Side-chain replacements in a minibinder against a Nitrososphaerota Roadblock/LAMTOR2 domain-containing protein

The starting design is a 63-residue, three-helix minibinder that lays its first helix across a largely hydrophobic surface of its target, a Roadblock/LAMTOR2 domain-containing protein from Nitrososphaerota. All structures and binding effects are computed rather than measured, and may be mistaken.

Target sequence: MCINQKIDSKVRFAGVINSRGRLIAGGMVESKTRLGDRKRDEMLYMELALRVKMRSEFDDDLGKVRFSMSLREKLIVMSFPMKNDIMMVSMERKTQFEKIASSILKLIEKL

Starting binder sequence: MSKHEKEELALKAELIALVPNLPSAENRKRATAEVEEAKRRAGGSVALWRKDGLAIIKRLKSQ

A model of the two together, with the target as the first chain:
Amino acid sequence: MCINQKIDSKVRFAGVINSRGRLIAGGMVESKTRLGDRKRDEMLYMELALRVKMRSEFDDDLGKVRFSMSLREKLIVMSFPMKNDIMMVSMERKTQFEKIASSILKLIEKL
Amino acid sequence: MSKHEKEELALKAELIALVPNLPSAENRKRATAEVEEAKRRAGGSVALWRKDGLAIIKRLKSQ
């Protein structure tokens, strides 16, 4: 085992999903292969948009969701609500996902 | 959505794909600061922001 090997942060997807669940900018990182098919991915975008809307019902009590994450067996999927849209980010399981999420939050705030 | 709005979202998505993949915390901090500075220097100019943002993306992809 190589003890010098860095934990590699591997973003697979970074895209903007609108409130209707449509991918409107970005997408799969150029060198990465889609795990599902296009139709299945579109269902995932719709589910994400709906979940963000449903969770916002608790904003008065809990504050706004800054990001959410699904830790799946094959993939990590994060969503970052923005003013009108959602930044969806997916990455490989072997990642320092807490540090990645913090980095993304800072970028979203500044951009 | 306007052409400029789509281009700004695309820049944001590409930076989100690249910056967290940088190999060290120092590289990530430096890249984030560079992006912030470029956005500030643009002063609301979409053309300047797009030019400088694309230059940052090109440089990061060459690493």

On binder helix 1, Leu9 meets target Val16 and Ile24, Ala13 meets target Met87, and Ile16 sits among target Ala14, Met87, Ile104 and Leu107. Binder Asn21 hydrogen-bonds to target Ser9 and the backbone of target Lys10 and Val11. Binder Val19 and Thr32 rest on target Leu107, while binder Lys12, Leu15, Val35 and Trp49 surround the target's last residue, Leu111. All replacements are made in the binder, and the starting design is the first lead.

Round 1. As a result of changing alanine 17 and proline 23 to lysine, predicted affinity falls. Ala17, on helix 1, grazes target Val11, Ala14 and Val29, whereas Pro23 lies in a loop with no lasting target contact. The variant cannot be placed reliably, so contacts do not reveal which lysine is responsible. Neither is kept.

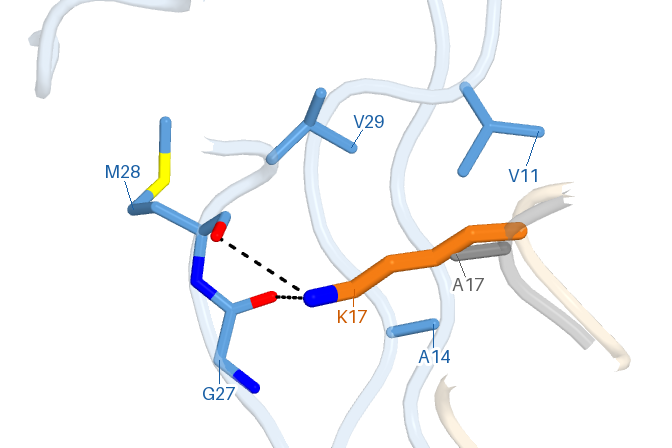
Alanine 17 to lysine beside target Val11, Ala14 and Val29, with the old side chain gray, the new one orange and target residues blue. The close-ups each come from a single predicted structure, whose polar contacts are dashed; the description keeps to bonds found in a majority of the models.

Round 2. With leucine 15 to serine and alanine 17 to aspartate, modelled binding deteriorates sharply relative to the current lead. Leu15 originally leans on target Leu111. No dependable pose emerges, but a small polar serine plausibly gives up that packing, and aspartate may be costly to strip of water beside nonpolar target residues. The lead stands.

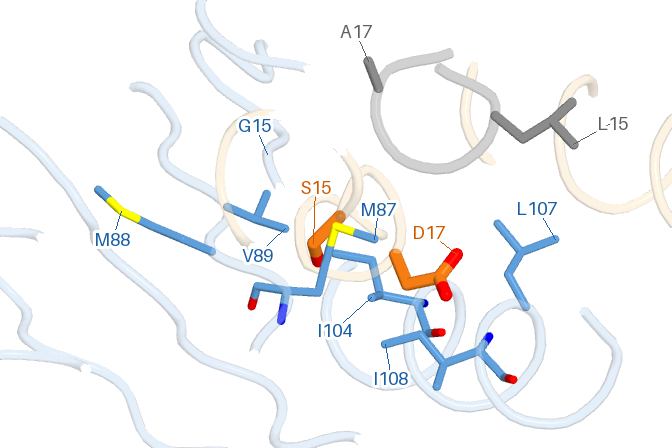
Leucine 15 to serine and alanine 17 to aspartate, overlaid on the earlier pose, with target Met87, Ile104 and Leu107.

Round 3. Alanine 13 to glutamate, with proline 23 to aspartate, is predicted to reduce binding greatly. Ala13 presents a methyl group to target Met87. Although the variant's placement is uncertain, a longer, charged side chain seems poorly suited to that hydrophobic spot, and the loop replacement may contribute too. Both are dropped.

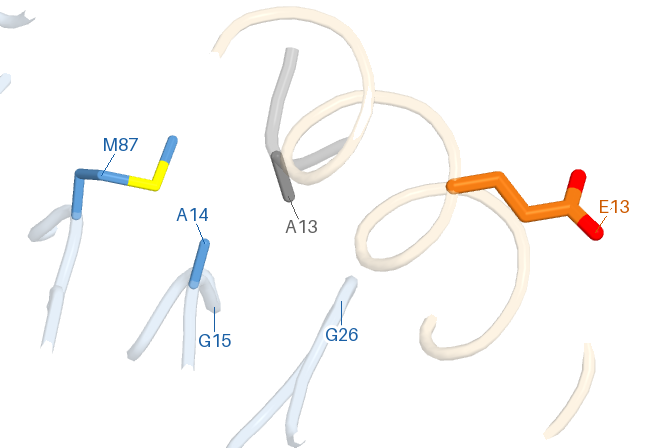
Alanine 13 to glutamate, overlaid on the earlier pose, with target Ala14, Gly15 and Met87.

Round 4. Where lysine 12 goes to tyrosine and proline 23 to tryptophan, computed affinity drops steeply. Lys12 lies against target Leu111, and a rigid ring may fit there less easily than a flexible chain. Without a settled pose, or a separate test of either replacement, this remains conjecture. The lead is unchanged.

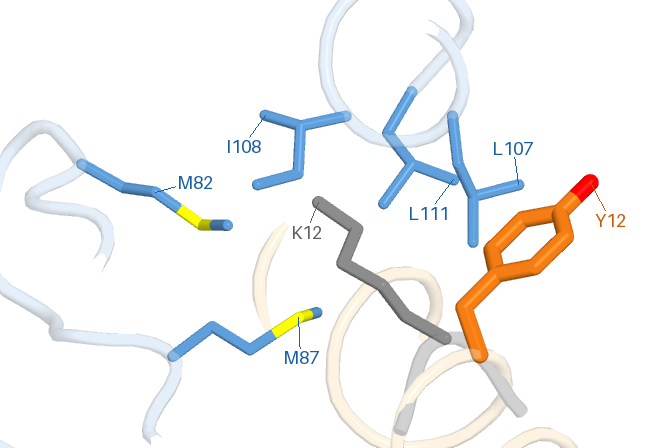
Lysine 12 to tyrosine, with target Met87, Ile108 and Leu111.

Round 5. After changing lysine 12 and valine 35 to leucine, the binder loses predicted affinity. Both original residues touch target Leu111, from helices 1 and 2 respectively. The new contacts are unresolved, but adding hydrophobic bulk around that target leucine does not appear to be sufficient. The pair is set aside.

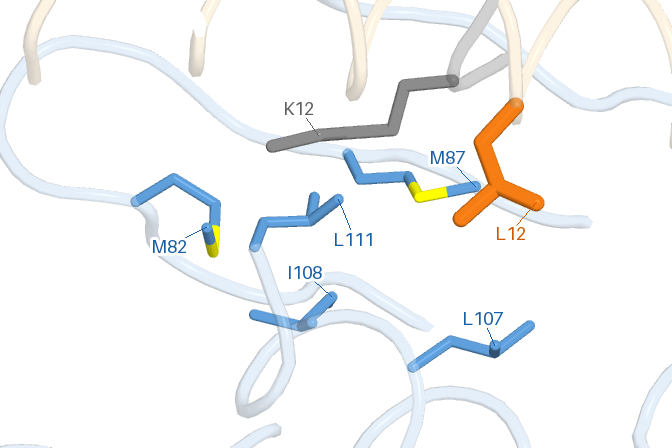
Lysine 12 to leucine, with target Met87, Leu107 and Leu111.

Round 6. For lysine 12 to tryptophan and proline 23 to glutamine, modelled binding is far poorer than in the current lead, which stays. The variant finds no well-defined position. Tryptophan could crowd target Leu111 where lysine fits, while removing proline could loosen the loop after helix 1.

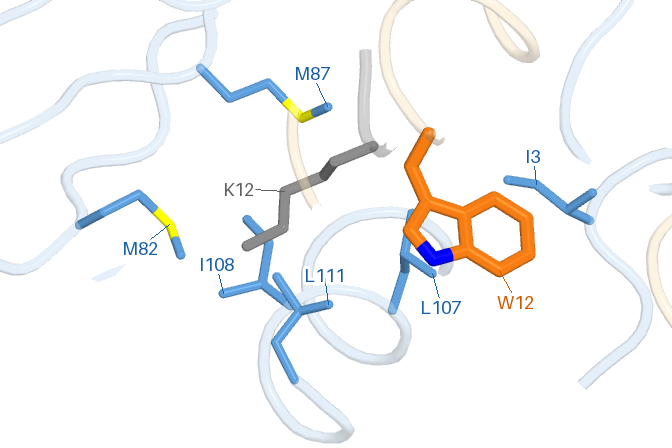
Lysine 12 to tryptophan, with target Met82, Ile108 and Leu111.

Round 7. Leucine 15 to glutamate, with asparagine 21 to leucine, is expected to weaken binding severely. No trustworthy pose results, but the chemistry suggests two costs. Glutamate puts a charge where Leu15 meets target Leu111, and a leucine side chain cannot reproduce the hydrogen bonds from Asn21 to the target's Ser9 loop. Neither is retained.

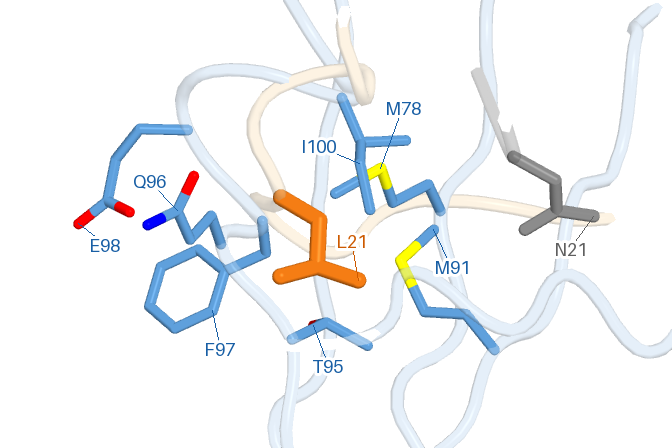
Asparagine 21 to leucine, overlaid on the earlier pose, with target Gln96, Phe97 and Ile100.

Round 8. Where alanine 10 goes to tyrosine and proline 23 to aspartate, predicted affinity slips. Ala10, on helix 1, only brushes target Ala25, and there may be too little room for a ring. The variant's arrangement is unclear, however, and loss of the loop proline could equally be the cause. The lead holds.

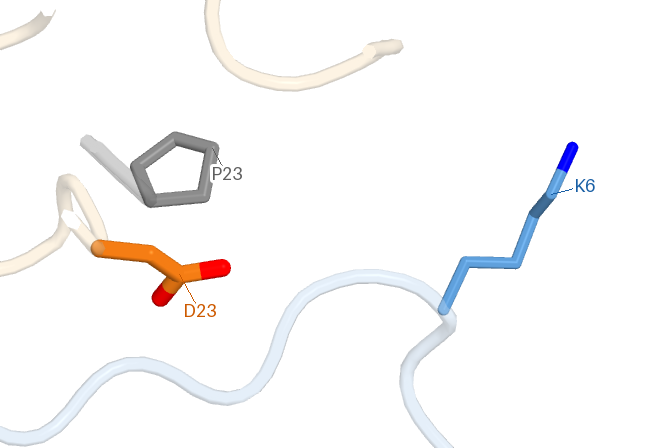
Proline 23 to aspartate, with target Lys6.

Round 9. As a result of lysine 12 to phenylalanine and alanine 17 to methionine, much computed affinity is lost. Both add nonpolar bulk, the first near target Leu111 and the second near target Val11, Ala14 and Val29, yet no convincing pose forms. Another aromatic residue at position 12 thus accompanies a large loss, though never in isolation. Both replacements are discarded.

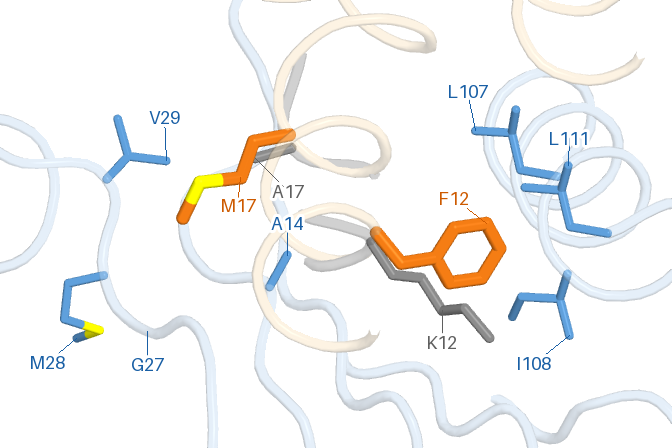
Lysine 12 to phenylalanine and alanine 17 to methionine, with target Ala14, Val29 and Leu111.

Round 10. With methionine 1 to glutamate and lysine 39 to serine, predicted binding deteriorates markedly. Met1, at the binder's amino terminus, rests on target Ile24, and Lys39 on helix 2 just reaches target Lys110 and Leu111. Glutamate may suit the isoleucine poorly and serine may be too short, but the variant's geometry is too uncertain to tell. The current lead remains.

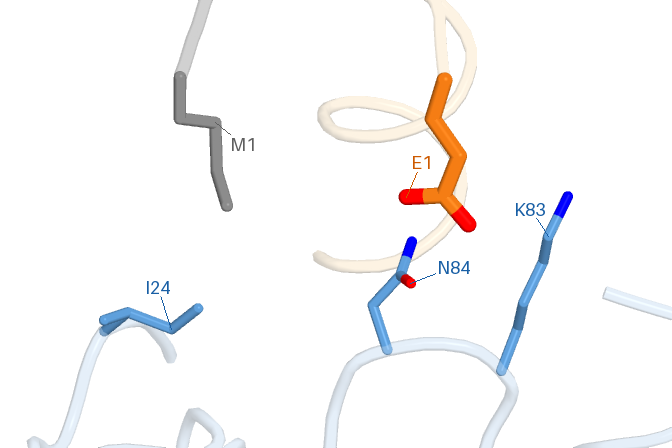
Methionine 1 to glutamate, overlaid on the earlier pose, with target Ile24, Lys83 and Asn84.

Round 11. Valine 35 to leucine, with leucine 48 to lysine, is predicted to enhance binding greatly, and the variant becomes the current lead. Direct contacts do not explain this: Leu35 touches target Leu111 less than valine does, and position 48, on helix 3, has no consistent target contact before or after. Elsewhere, binder Lys39 gains a hydrogen bond to the backbone of target Leu111, binder Thr32 meets target Lys110, and binder Ala13 meets target Ala14. Binder Leu9 leaves target Ile24, and binder Asn21 loses its packing and hydrogen bond with target Val11. The helices may settle differently, but neither replacement can be credited alone.

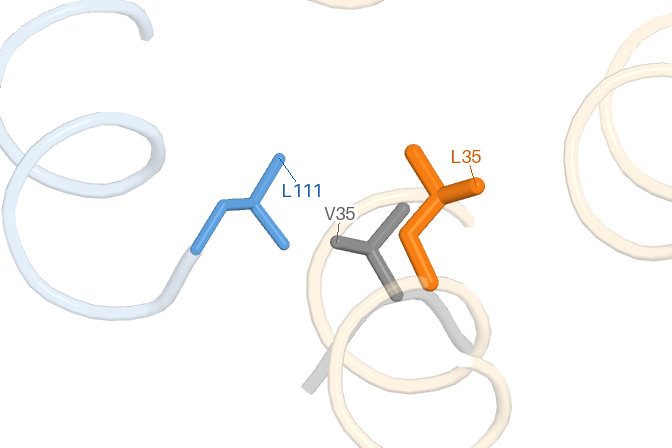
Valine 35 to leucine, with target Leu111.

Round 12. Where asparagine 21 goes to leucine and lysine 39 to tryptophan, modelled affinity falls far below the current lead's. Leu21 keeps contact with target Ser9 and adds target Val11, but Trp39 loses the hydrogen bond to target Leu111 and finds no steady partner. The binder shifts, bringing its Pro20 onto target Ile104 and losing packing on target Ile24 and Met87. The new nonpolar contacts apparently fail to repay these losses, and the pair is dropped.

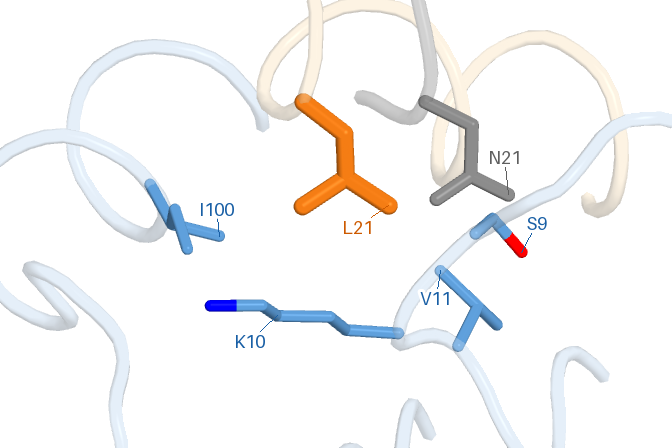
Asparagine 21 to leucine, with target Ser9, Lys10 and Val11.

Round 13. Changing valine 19 to methionine and arginine 28 to lysine costs predicted affinity. Met19 lies on target Leu107 as valine does, and Lys28, on helix 2, reaches target Ser103, whereas arginine has no regular partner. These contacts do not account for the decline. The lead is kept.

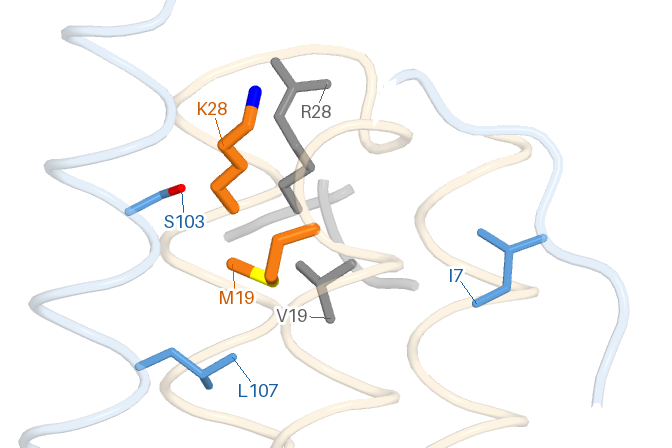
Valine 19 to methionine and arginine 28 to lysine, with target Ser103 and Leu107.

Round 14. For leucine 15 to alanine and valine 19 to leucine, computed binding worsens relative to the current lead. Leu15 by now only skims target Leu111, and alanine lightly touches target Leu107 and Leu111. Leu19 stays on target Leu107. Binder Ile16 gains target Ile108, but binder Ala13 and Thr32 part from target Ala14 and Lys110 respectively. Redistributing bulk along helix 1 may disturb its seating. Neither replacement is carried forward.

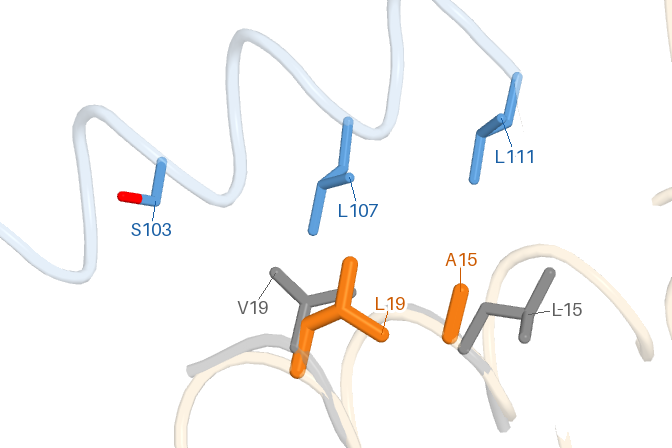
Valine 19 to leucine and leucine 15 to alanine, with target Ser103, Leu107 and Leu111.

Round 15. Alanine 13 to phenylalanine, with proline 20 to tyrosine, is predicted to reduce binding substantially. The binder adopts a different pose. Position 13 keeps target Met87 but trades target Ala14 for target Val89, Ile104, Leu107 and Ile108. Pro20 lies on target Val11 and Ile100, whereas Tyr20 contacts target Gln96, Lys99 and Ile100, hydrogen-bonding to target Ser103 and, through its own backbone, to target Gln96. Phenylalanine may displace binder Ile16 from its patch, so that plentiful new contacts come at the expense of the overall fit. The lead stands.

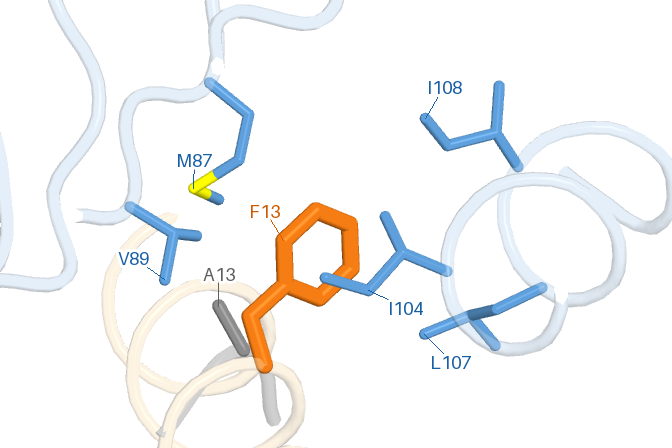
Alanine 13 to phenylalanine, with the old binder overlaid on the new pose, beside target Met87, Val89 and Ile104.

Round 16. Where leucine 9 goes to methionine and lysine 12 to leucine, expected affinity plunges. In the current lead, these residues touch target Val16 and Leu111 respectively. The variant has no reliable placement to explain the loss, although it again lacks lysine's reach and charge near the end of the target chain. It is set aside.

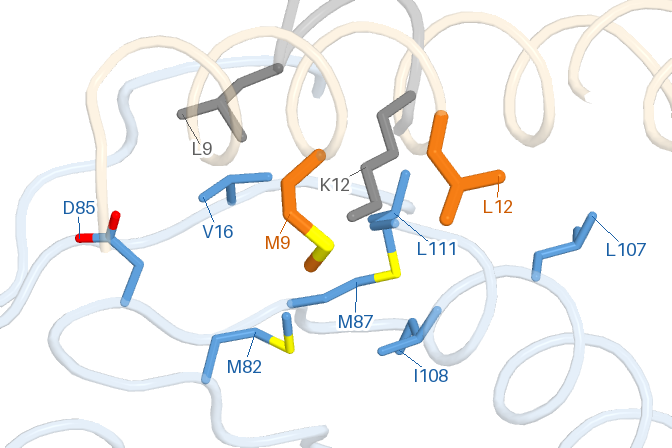
Leucine 9 to methionine and lysine 12 to leucine, with target Val16, Met87 and Leu111.

Round 17. As a result of leucine 9 to phenylalanine and arginine 28 to methionine, predicted affinity declines heavily. Phe9 gives up leucine's packing on target Val16 and merely grazes target Asp85, while Met28 picks up target Ser103. Loss of the aliphatic contact on helix 1 is a plausible cause, though the replacements are not separated. Neither is kept.

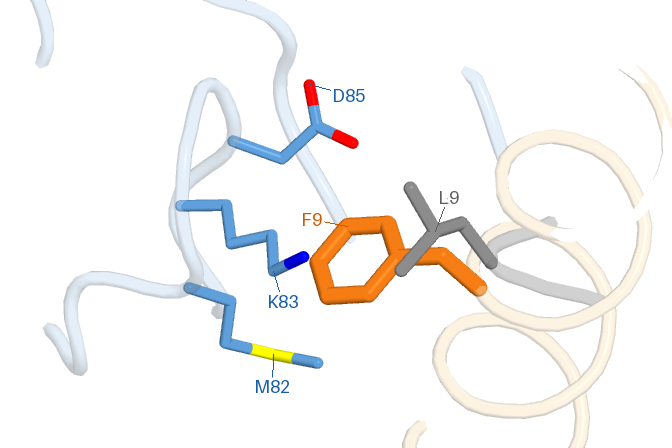
Leucine 9 to phenylalanine, with the old binder overlaid on the new pose, beside target Met82, Lys83 and Asp85.

Round 18. With alanine 17 to arginine and glutamate 36 to methionine, modelled binding improves on the current lead, and both are adopted. Where alanine makes only glancing contact, Arg17 lies against target Val11, Arg12, Phe13 and Val29. Met36, on helix 2, preserves glutamate's packing on target Lys110. Binder Leu9 gains target Ile24 and Ala25, binder Asn21 gains target Lys10, and binder Ala13 loses target Ala14. Arginine's long chain and flat guanidinium may cover this surface better than lysine, aspartate or methionine, but each is tested with a different partner replacement, and Met36 may share the credit.

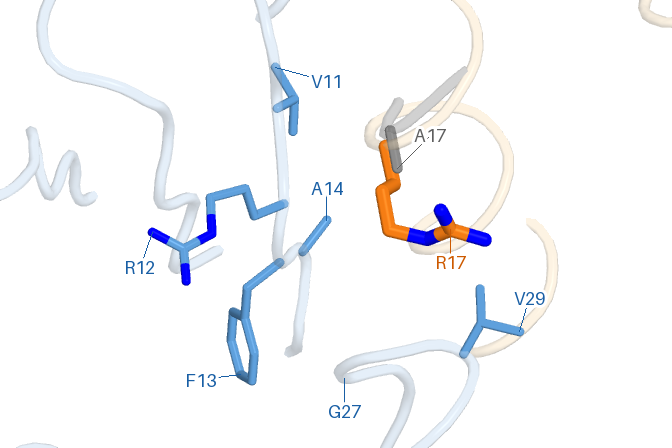
Alanine 17 to arginine, with target Val11, Arg12, Phe13 and Val29.

The best design overall comes from round 18 and is predicted to bind far better than the start, with a confidently modelled interface. It carries valine 35 to leucine, leucine 48 to lysine, alanine 17 to arginine and glutamate 36 to methionine.

Final binder sequence: MSKHEKEELALKAELIRLVPNLPSAENRKRATAELMEAKRRAGGSVAKWRKDGLAIIKRLKSQ

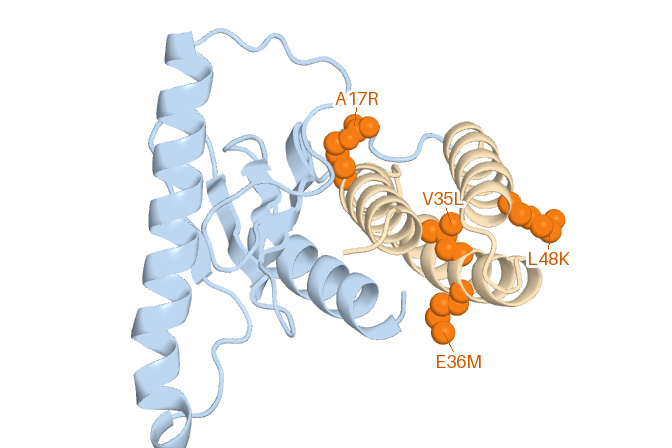
The final complex, with the target pale blue, the binder pale orange and side chains that differ from the start as orange spheres.

The predictions favor a helix with an aliphatic face: binder Leu9 on target Val16, Ile24 and Ala25, a small Ala13 on target Met87, Ile16 among target Met87, Ile104 and Leu107, and a compact Val19 on target Leu107. Around target Val11, they favor the binder's long Arg17, nonpolar Pro20 and hydrogen-bonding Asn21. At target Leu111, binder Leu15 and Trp49 supply hydrophobic packing, while binder Lys12 and Lys39 donate hydrogen bonds to the target backbone. Binder Thr32 and Met36 pack against neighboring target Lys110.

Because replacements come in pairs, the cautions are inferences. In the binder, the predictions disfavor aromatic residues or leucine at position 12, charge or bulk at 13, small or polar residues at 15, larger side chains at 19, and the tested departures from Leu9, Asn21, Pro23 and Lys39. Overall they favor close-fitting aliphatic side chains at the center of this interface, with polar side chains that reach the target at its edges.